Side-chain changes in a small protein binder against the copper chaperone PCu(A)C

The most distinctive residue of the site is an isoleucine, the only helical residue in a patch otherwise made of strands and loops. It belongs to the copper chaperone PCu(A)C from Saccharibacter, a member of a family of bacterial proteins that carry copper; the chain studied here may be one domain of the full protein. The binder is a designed miniprotein of 64 residues. The structures and the effects on binding described below all come from computer prediction, none from a laboratory test, and whether any of these designs really binds is unknown.

The sequence of the target is: MSLVALAVSTLGVGYQAAAEPQNHEASSSNDTEITEVTVHGGVLHPSRHFPDRAAGYFTIHNAGAADLLLKGITSPLCTSVTSNHSNQEMIETTGDSDDIFQHLAIPHKSTMVFPAAGYHLSCRGLHRSLQNGESIPFTFHFLDVGHVSTNFTVQSTTGK

The sequence of the starting binder is: SVADRVREALRDRPDIEILGPPVAIAFDGEGRPRAYLFRARNARGKRNLNVLFEDDEITNIQLF

This is the structural model for those sequences.
């Protein structure tokens, strides 16, 4: 089973010509979509104070048998995605090592809901304006096991 | 208190100082807390302390 995926392309080869197997062994075994973890309820609120920021809220559920370690969150629309806290939303956080999403352990058979006592997601360096109702992809990366992707829905109270 | 239990679990690590109250951040299907986040400090500065519980016992402590 596992050896099957590799046999093909290791030889390389331009040899073949052939058709392009677009490297199906790019099956990149180390960054696989995890099915035991779901992220849902994603909502993204553009900041009224910082035009290049948005706050995010979501629920993550680990239905698996093992604890997992979240090591980061990314989105193509954000220069970076970090945690933030409501007490700091009005103050530019210089973000030293306060990003809890870089090393957050998520227990097996548990649910984690954000906001959690003010902690929430912050998309920083938005690459463009967001429209109410848009669907923005976010990817949650876990140590050693892979990732989960989900879409956050933009909710803008100002209509812009 | 959860904080007292975590301090006892860390008694062999006096280099770690807990700076504030816990935040419950994960829950099981019955709504019982399964993980807490603390603000902490060690020799390298401010840190986060993530403490996991199962059946009222600490099962994991992550300092980062």
């Amino acid at each position: 089973m596992s050896l099957v995926a590799l046999a093909v392309s290791t030889l390389g080869v331009g040899y073949q010509a052939a058709a392009e197997p677009q490297n199906h062994e790019a099956s990149s075994s180390n960054d696989t979509e995890i099915t035991e973890v779901t992220v849902h309820g994603g909502v993204l609120h553009p900041s009224r104070h910082f035009p290049d920021r948005a706050a995010g809220y979501f629920t993550i559920h680990n239905a698996g048998a093992a604890d997992l370690l979240l090591k980061g969150i990314t989105s193509p629309l954000c220069t970076s995605v970090t945690s933030n806290h409501s007490n700091q939303e009005m103050i530019e956080t210089t973000g030293d090592s306060d990003d809890i999403f870089q090393h957050l352990a998520i227990p097996h058979k548990s649910t984690m809901v954000f906001p959690a006592a003010g902690y929430h997601l912050s998309c920083r360096g938005l690459h463009r304006s967001l429209q109410n109702g848009e669907s923005i992809p976010f990817t949650f990366h876990f140590l050693d096991v892979g990732h989960v992707s989900t879409n956050f829905t933009v909710q803008s109270t100002t209509g812009k | 208190s959860v904080a007292d239990r975590v301090r006892e679990a860390l008694r062999d690590r006096p280099d770690i100082e807990i700076l504030g109250p816990p935040v419950a951040i994960a829950f099981d299907g019955e709504g019982r807390p399964r993980a807490y986040l603390f603000r902490a400090r060690n020799a390298r500065g401010k840190r986060n302390l993530n403490v996991l519980f199962e059946d009222d016992e600490i099962t994991n402590i992550q300092l980062f």

The helical isoleucine is I100 of the target. Around it lie the loop residues D96, D98 and H103, the strand residues L104, A105 and Y119, and a loop running through P107 and H108 into a strand that begins at K109. The site is therefore mixed: greasy at I100, L104, M112 and V113, acidic at D96 and D98, and polar or basic at H103, H108 and K109.

In the starting model the binder meets this surface mainly with three strands. On strand 1, V23, I25 and A26 lie against A116, A117, M112 and P107, while the backbone of F27 pairs with that of T111. On strand 2, R34 and A35 reach P107, and L37 sits against I100 and Y119. Strand 3 contributes N48, N50, L52 and E54, and the last residue, F64, covers I100 and H103. Each design below is compared with the best one so far, called the reference, which at first is the starting binder.

The first design carries E to D at position 54, on strand 3 of the binder. In a word, the mutation is predicted to be neutral, and the reference stays as it is. E54 hydrogen-bonds to H108 of the target. D54 keeps the negative charge on a shorter side chain and has only slight contact with H108, and N48 also loses its hydrogen bond to the backbone of S97. The likely reading is that the bond to H108 adds little to the predicted binding.

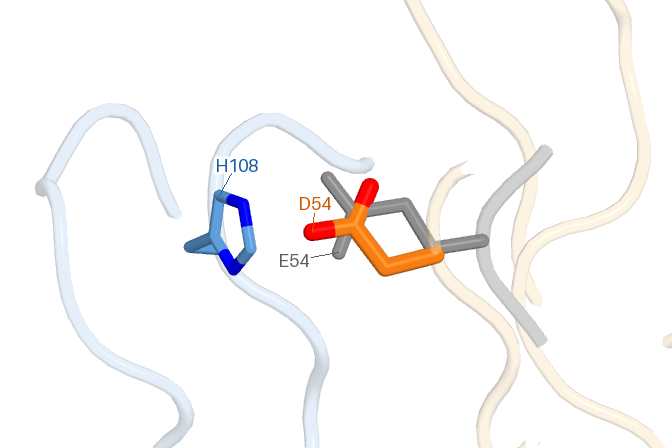
Close-up of E to D at position 54, with the old side chain in gray, the new one in orange and H108 of the target in blue. Throughout, dashed lines are the polar contacts of just the one model drawn; the text counts only contacts that most of the models share.

The next design carries L to R at position 37, on strand 2. As a variant of the reference, it is predicted to be a far weaker binder of the target, and it is set aside. L37 rests against I100 and Y119, a largely nonpolar pair. With R37 the model no longer places the binder with confidence, so no new contacts can be read. A charged side chain is probably a poor replacement for leucine beside I100.

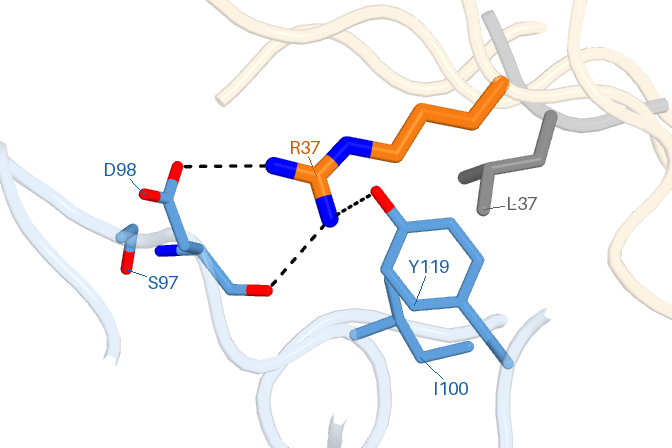
Close-up of L to R at position 37, with S97, D98, I100 and Y119 of the target.

R to Q at position 34, also on strand 2, follows. The mutation leaves the predicted hold of the binder on the target far looser than in the reference, which is kept. R34 lies along P107 and S110, and its side chain hydrogen-bonds to the backbone of H108. Glutamine is polar too, but shorter and uncharged, and the model finds no dependable placement for the binder that carries it. The loss of arginine's length and charge is the probable cause.

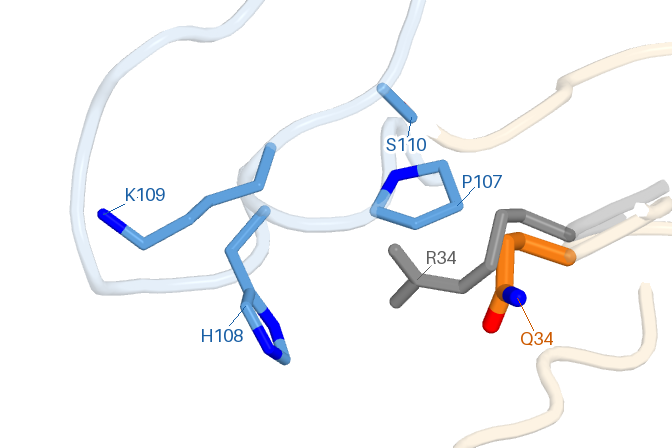
Close-up of R to Q at position 34, with P107, H108, K109 and S110 of the target.

On strand 1, the next design carries A to R at position 24. In a word, it is predicted to be much worse, and the reference is unchanged. A24 makes only light contact with A116 of the target, so little direct contact is at stake. The binder with R24 has no reliable predicted pose. Arginine is far larger than alanine, and its bulk may not fit where the strand runs close to the target.

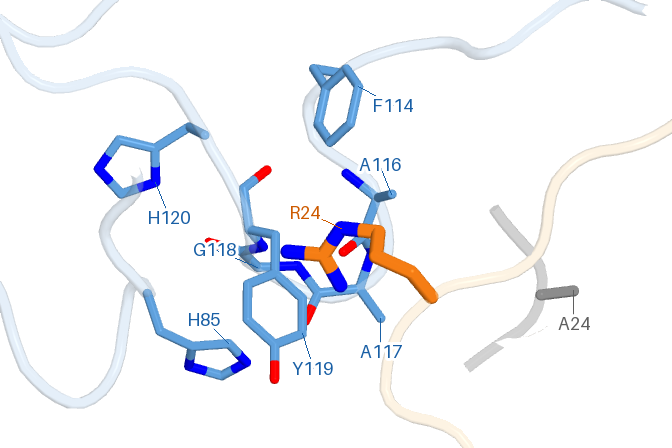
Close-up of A to R at position 24, the variant laid onto the earlier design's pose, with H85, F114, A116, A117, G118, Y119 and H120 of the target.

Position 37 is then changed from L to E. As a variant of the reference, this design is predicted to be a far weaker binder, and it is not carried forward. The contacts at stake are again those of L37 with I100 and Y119, and again the model offers no trustworthy arrangement of the two proteins. Since E37 is negative and R37 positive, the shared fault is more likely charge in a nonpolar spot than the sign of that charge.

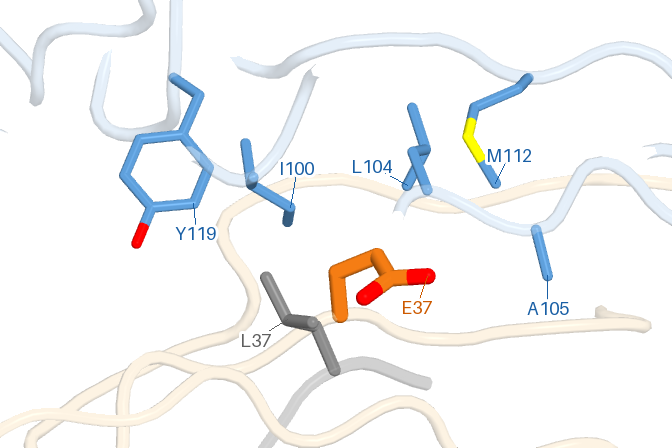
Close-up of L to E at position 37, with I100, L104, A105, M112 and Y119 of the target.

The next design carries R to M at position 34. It leaves the predicted hold on the target far looser than in the reference, which stands. Methionine is long and flexible but has no charge and cannot replace arginine's hydrogen bond to the backbone of H108. The binder's position on the target becomes uncertain in the model. Length without arginine's polar, charged end does not seem to be enough.

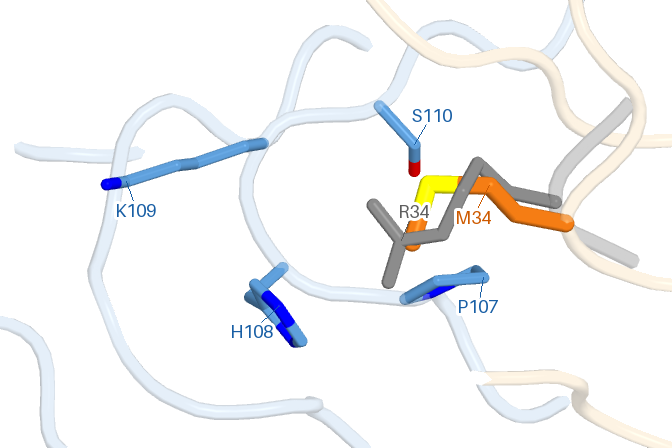
Close-up of R to M at position 34, with P107, H108, K109 and S110 of the target.

E to R at position 54 returns to the end of strand 3. In a word, the mutation is predicted to be neutral, so the reference does not change. The hydrogen bond from E54 to H108 disappears, and R54 makes no lasting contact with the target in its place. A reversal of charge with so little effect suggests that this position lies at the margin of the predicted interface.

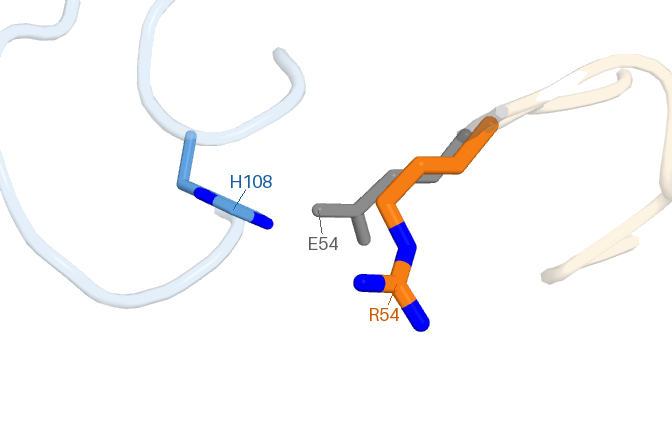
Close-up of E to R at position 54, with H108 of the target.

A to D at position 35 comes next, on strand 2 beside R34. As a variant of the reference, this design is predicted to be a far weaker binder of the target, and it is dropped. A35 is a small nonpolar residue resting on P107. With D35 the model cannot settle on a pose. An acid has little to gain from the nonpolar ring of a proline, and burying its charge there is probably costly.

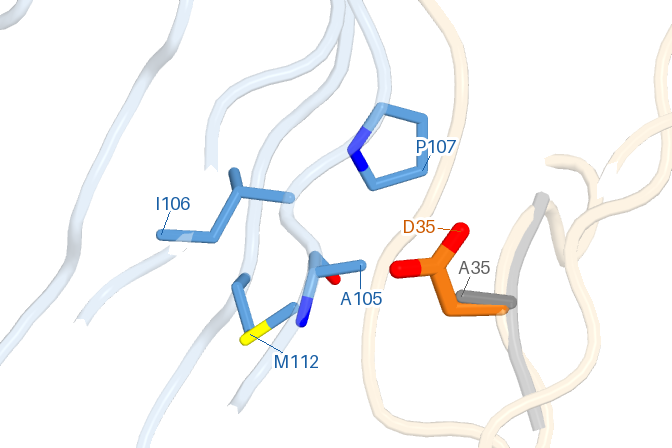
Close-up of A to D at position 35, the variant laid onto the earlier design's pose, with A105, I106, P107 and M112 of the target.

The next design carries D to W at position 28, in the loop after strand 1. It leaves the predicted hold of the binder looser than in the reference, which is retained. D28 has only slight contact with K109, whereas W28 lies firmly against it. Elsewhere F27 gains V113, R34 gains a hydrogen bond to H108 and N50 gains L104, but V23 loses A117, I25 loses A116 and A35 loses P107. The large ring may shift the neighboring strands, though the balance of contacts does not settle why the result is worse.

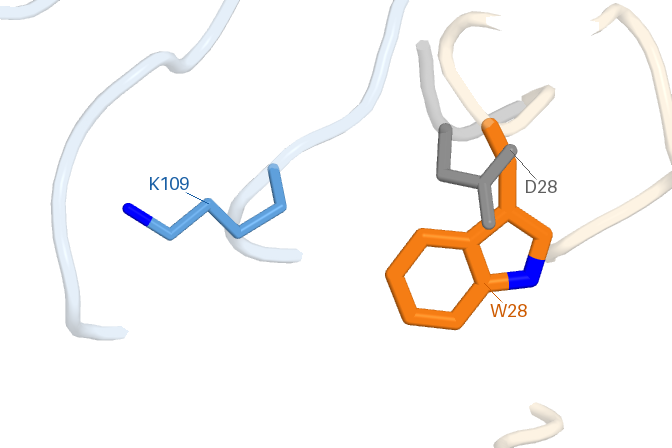
Close-up of D to W at position 28, with K109 of the target.

R to F at position 34 puts an aromatic ring in place of the arginine. In a word, it is predicted to be much worse, and the reference remains. Phenylalanine could in principle cover P107, but it brings neither a charge nor a hydrogen bond for the backbone of H108, and the model gives no firm pose. Nonpolar bulk appears unable to do the arginine's work.

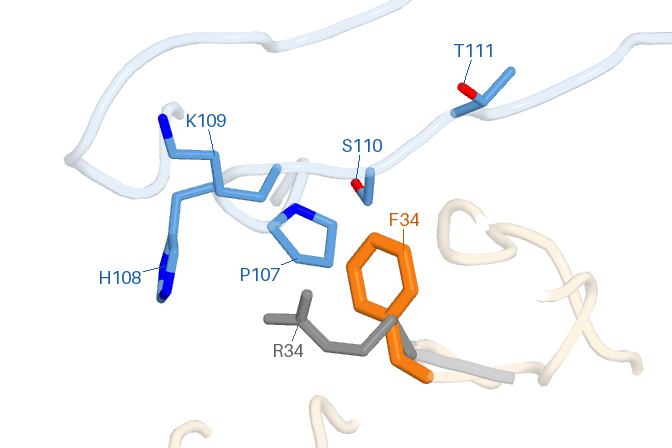
Close-up of R to F at position 34, the variant laid onto the earlier design's pose, with P107, H108, K109, S110 and T111 of the target.

R to L at the same position, 34, tests a smaller nonpolar side chain. As a variant of the reference, it is predicted to be a far weaker binder, and it is not kept. As before, the contacts with P107 and S110 and the bond to the backbone of H108 are at stake, and the pose is no longer credible. Leucine, like the other replacements at this position, lacks arginine's positive charge, which is the simplest common explanation.

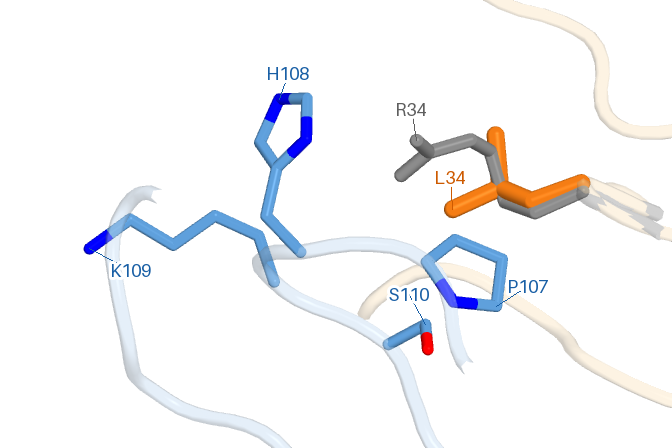
Close-up of R to L at position 34, with P107, H108, K109 and S110 of the target.

The next design carries A to G at position 26, on strand 1. The mutation leaves the predicted hold on the target looser than in the reference, which is unchanged. A26 sits against P107 and M112. G26 has only light contact with T111 and M112, while Q62 elsewhere gains contact with H103. Glycine has no side chain to fill the space, so the loss of alanine's small nonpolar group probably matters.

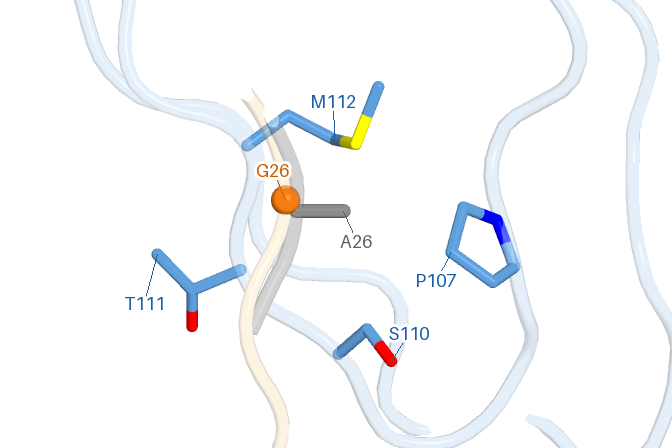
Close-up of A to G at position 26, with P107, S110, T111 and M112 of the target.

A to M at position 24 follows, a nonpolar change on strand 1. In a word, it is predicted to be much worse, and the reference holds. A24 has only a faint contact with A116, and with M24 the model loses confidence in where the binder sits. Methionine carries no charge, so charge alone cannot explain both failed replacements here; size is the feature that M24 and R24 share.

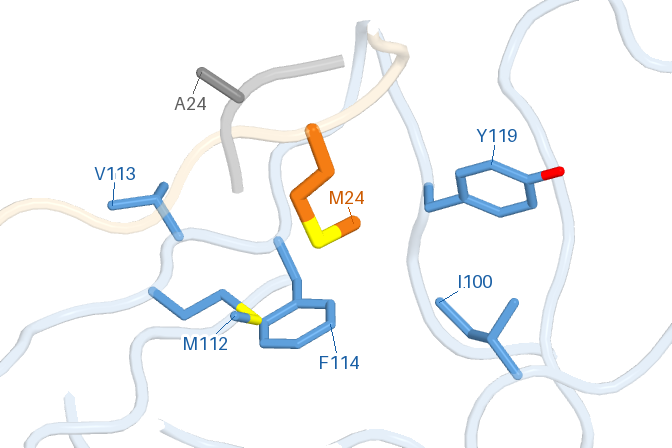
Close-up of A to M at position 24, with I100, M112, V113, F114 and Y119 of the target.

The next design carries F to S at position 64, the last residue of the binder. As a variant of the reference, it is predicted to be a stronger binder of the target, and it becomes the new reference. F64 covers I100 and H103; S64 keeps H103 but gives up I100. Meanwhile Q62 gains contact with L69 and H103. The smaller side chain may leave room for Q62 to come closer.

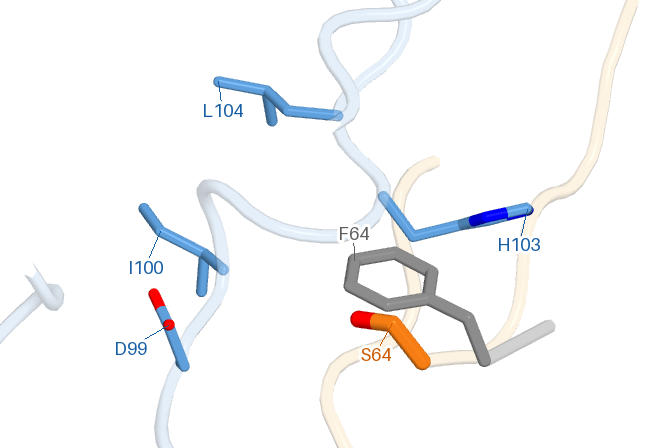
Close-up of F to S at position 64, with D99, I100, H103 and L104 of the target.

With S64 in place, the next design carries L to M at position 52, on strand 3. The mutation leaves the predicted hold of the binder far looser than in the reference, which is kept. Yet L52 and M52 touch the same target residues, D67, A105 and P107. Both side chains are nonpolar, and the contacts do not explain so large a drop.

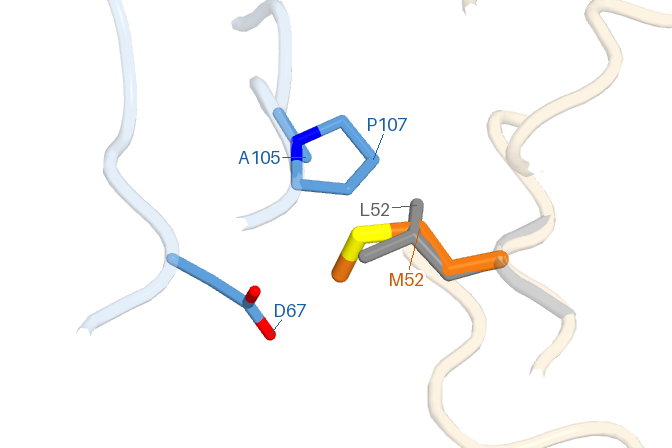
Close-up of L to M at position 52, the old binder laid onto the new pose, with D67, A105 and P107 of the target.

N to Q at position 48, also on strand 3, lengthens a polar side chain. In a word, it is predicted to be neutral, and the reference stays. N48 lies against I100. Q48 keeps that contact and adds Y119, both by touching it and through a hydrogen bond. These additions bring no predicted gain, so reaching Y119 is probably not enough by itself to improve the binder.

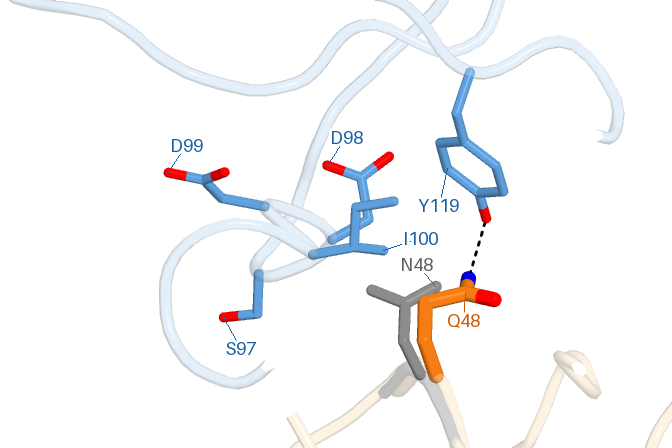
Close-up of N to Q at position 48, with S97, D98, D99, I100 and Y119 of the target.

The next design makes the same exchange, N to Q, at position 50. As a variant of the reference, it is predicted to be a stronger binder, and it becomes the new reference, now with both S64 and Q50. The side chain of N50 hydrogen-bonds to the backbone of A105; Q50 keeps that bond and also rests against A105. Some contacts are lost elsewhere, from A35 to P107, L52 to D67 and Q62 to L69. The longer side chain's added contact with A105 may outweigh them.

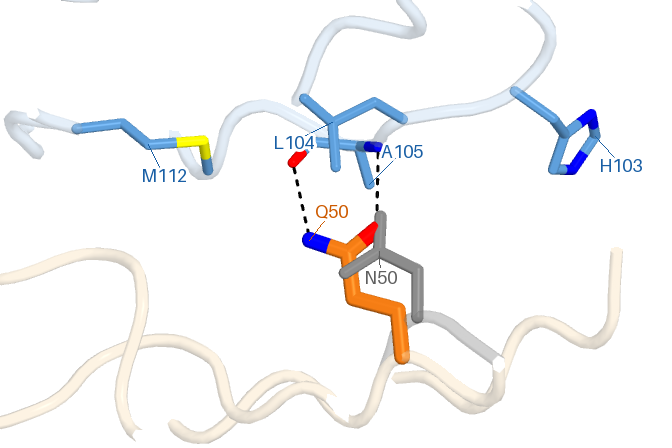
Close-up of N to Q at position 50, with H103, L104, A105 and M112 of the target.

N to H at position 48 is made on this reference. The mutation leaves the predicted hold of the binder on the target tighter than before, and the design is carried forward. In the reference N48 lies against I100 and hydrogen-bonds to Y119. H48 keeps both and also touches Y119 more closely, while its side chain and its backbone each hydrogen-bond to D98. S64 gains a hydrogen bond to D98 as well, and I25 loses A116. Because Q48 also reached Y119 without benefit, the new bonds to the acidic D98 are the likelier source of the gain.

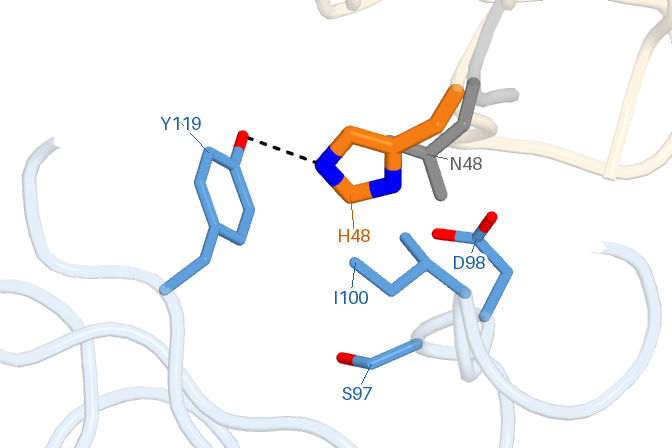
Close-up of N to H at position 48, with S97, D98, I100 and Y119 of the target.

This last design is the best of the series. It differs from the starting binder by H48, Q50 and S64, and it is predicted to be a far stronger binder than the start, with a confidently modelled interface.

The sequence of the final binder is: SVADRVREALRDRPDIEILGPPVAIAFDGEGRPRAYLFRARNARGKRHLQVLFEDDEITNIQLS

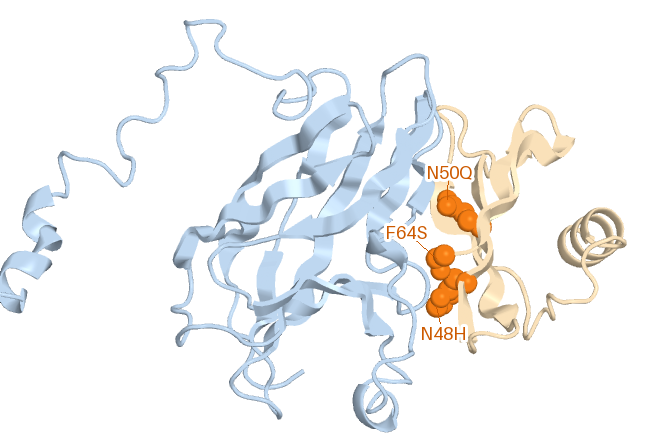
The whole final complex, with the target in pale blue, the binder in pale orange and the side chains that differ from the start as orange spheres.

Taken together, the predictions favor a binder that treats this site as a set of distinct pockets of chemistry. Beside I100 and Y119, position 37 needs a nonpolar side chain such as leucine; either charge there is predicted to be very costly. Along P107, H108 and S110, position 34 calls for arginine. Glutamine, methionine, leucine and phenylalanine all fail there, which points to the positive charge, although lysine is untried and the point remains open.

Strand 1 and its partner favor small residues. Position 24 should stay alanine, since a large side chain is predicted to be harmful whether charged or not. Position 26 is better as alanine than as glycine, and an acid should be kept away from position 35, near P107. The contact between A35 and P107 is itself not essential, because it is absent from the final model. Tryptophan at position 28 is best avoided, even though it gains contact with K109.

On strand 3, the predictions favor histidine at position 48, where it meets D98, I100 and Y119, and glutamine at position 50, where it holds A105. Leucine at position 52 should be kept, although its advantage over methionine has no visible cause. Position 54 is tolerant: its bond to H108 can be lost without a clear predicted penalty. At the end of the chain, serine at position 64 is favored over phenylalanine, perhaps because it gives Q62 room near H103. V23, I25 and F27 also touch the target in the final model, but no mutation tests them, so their importance is still an assumption.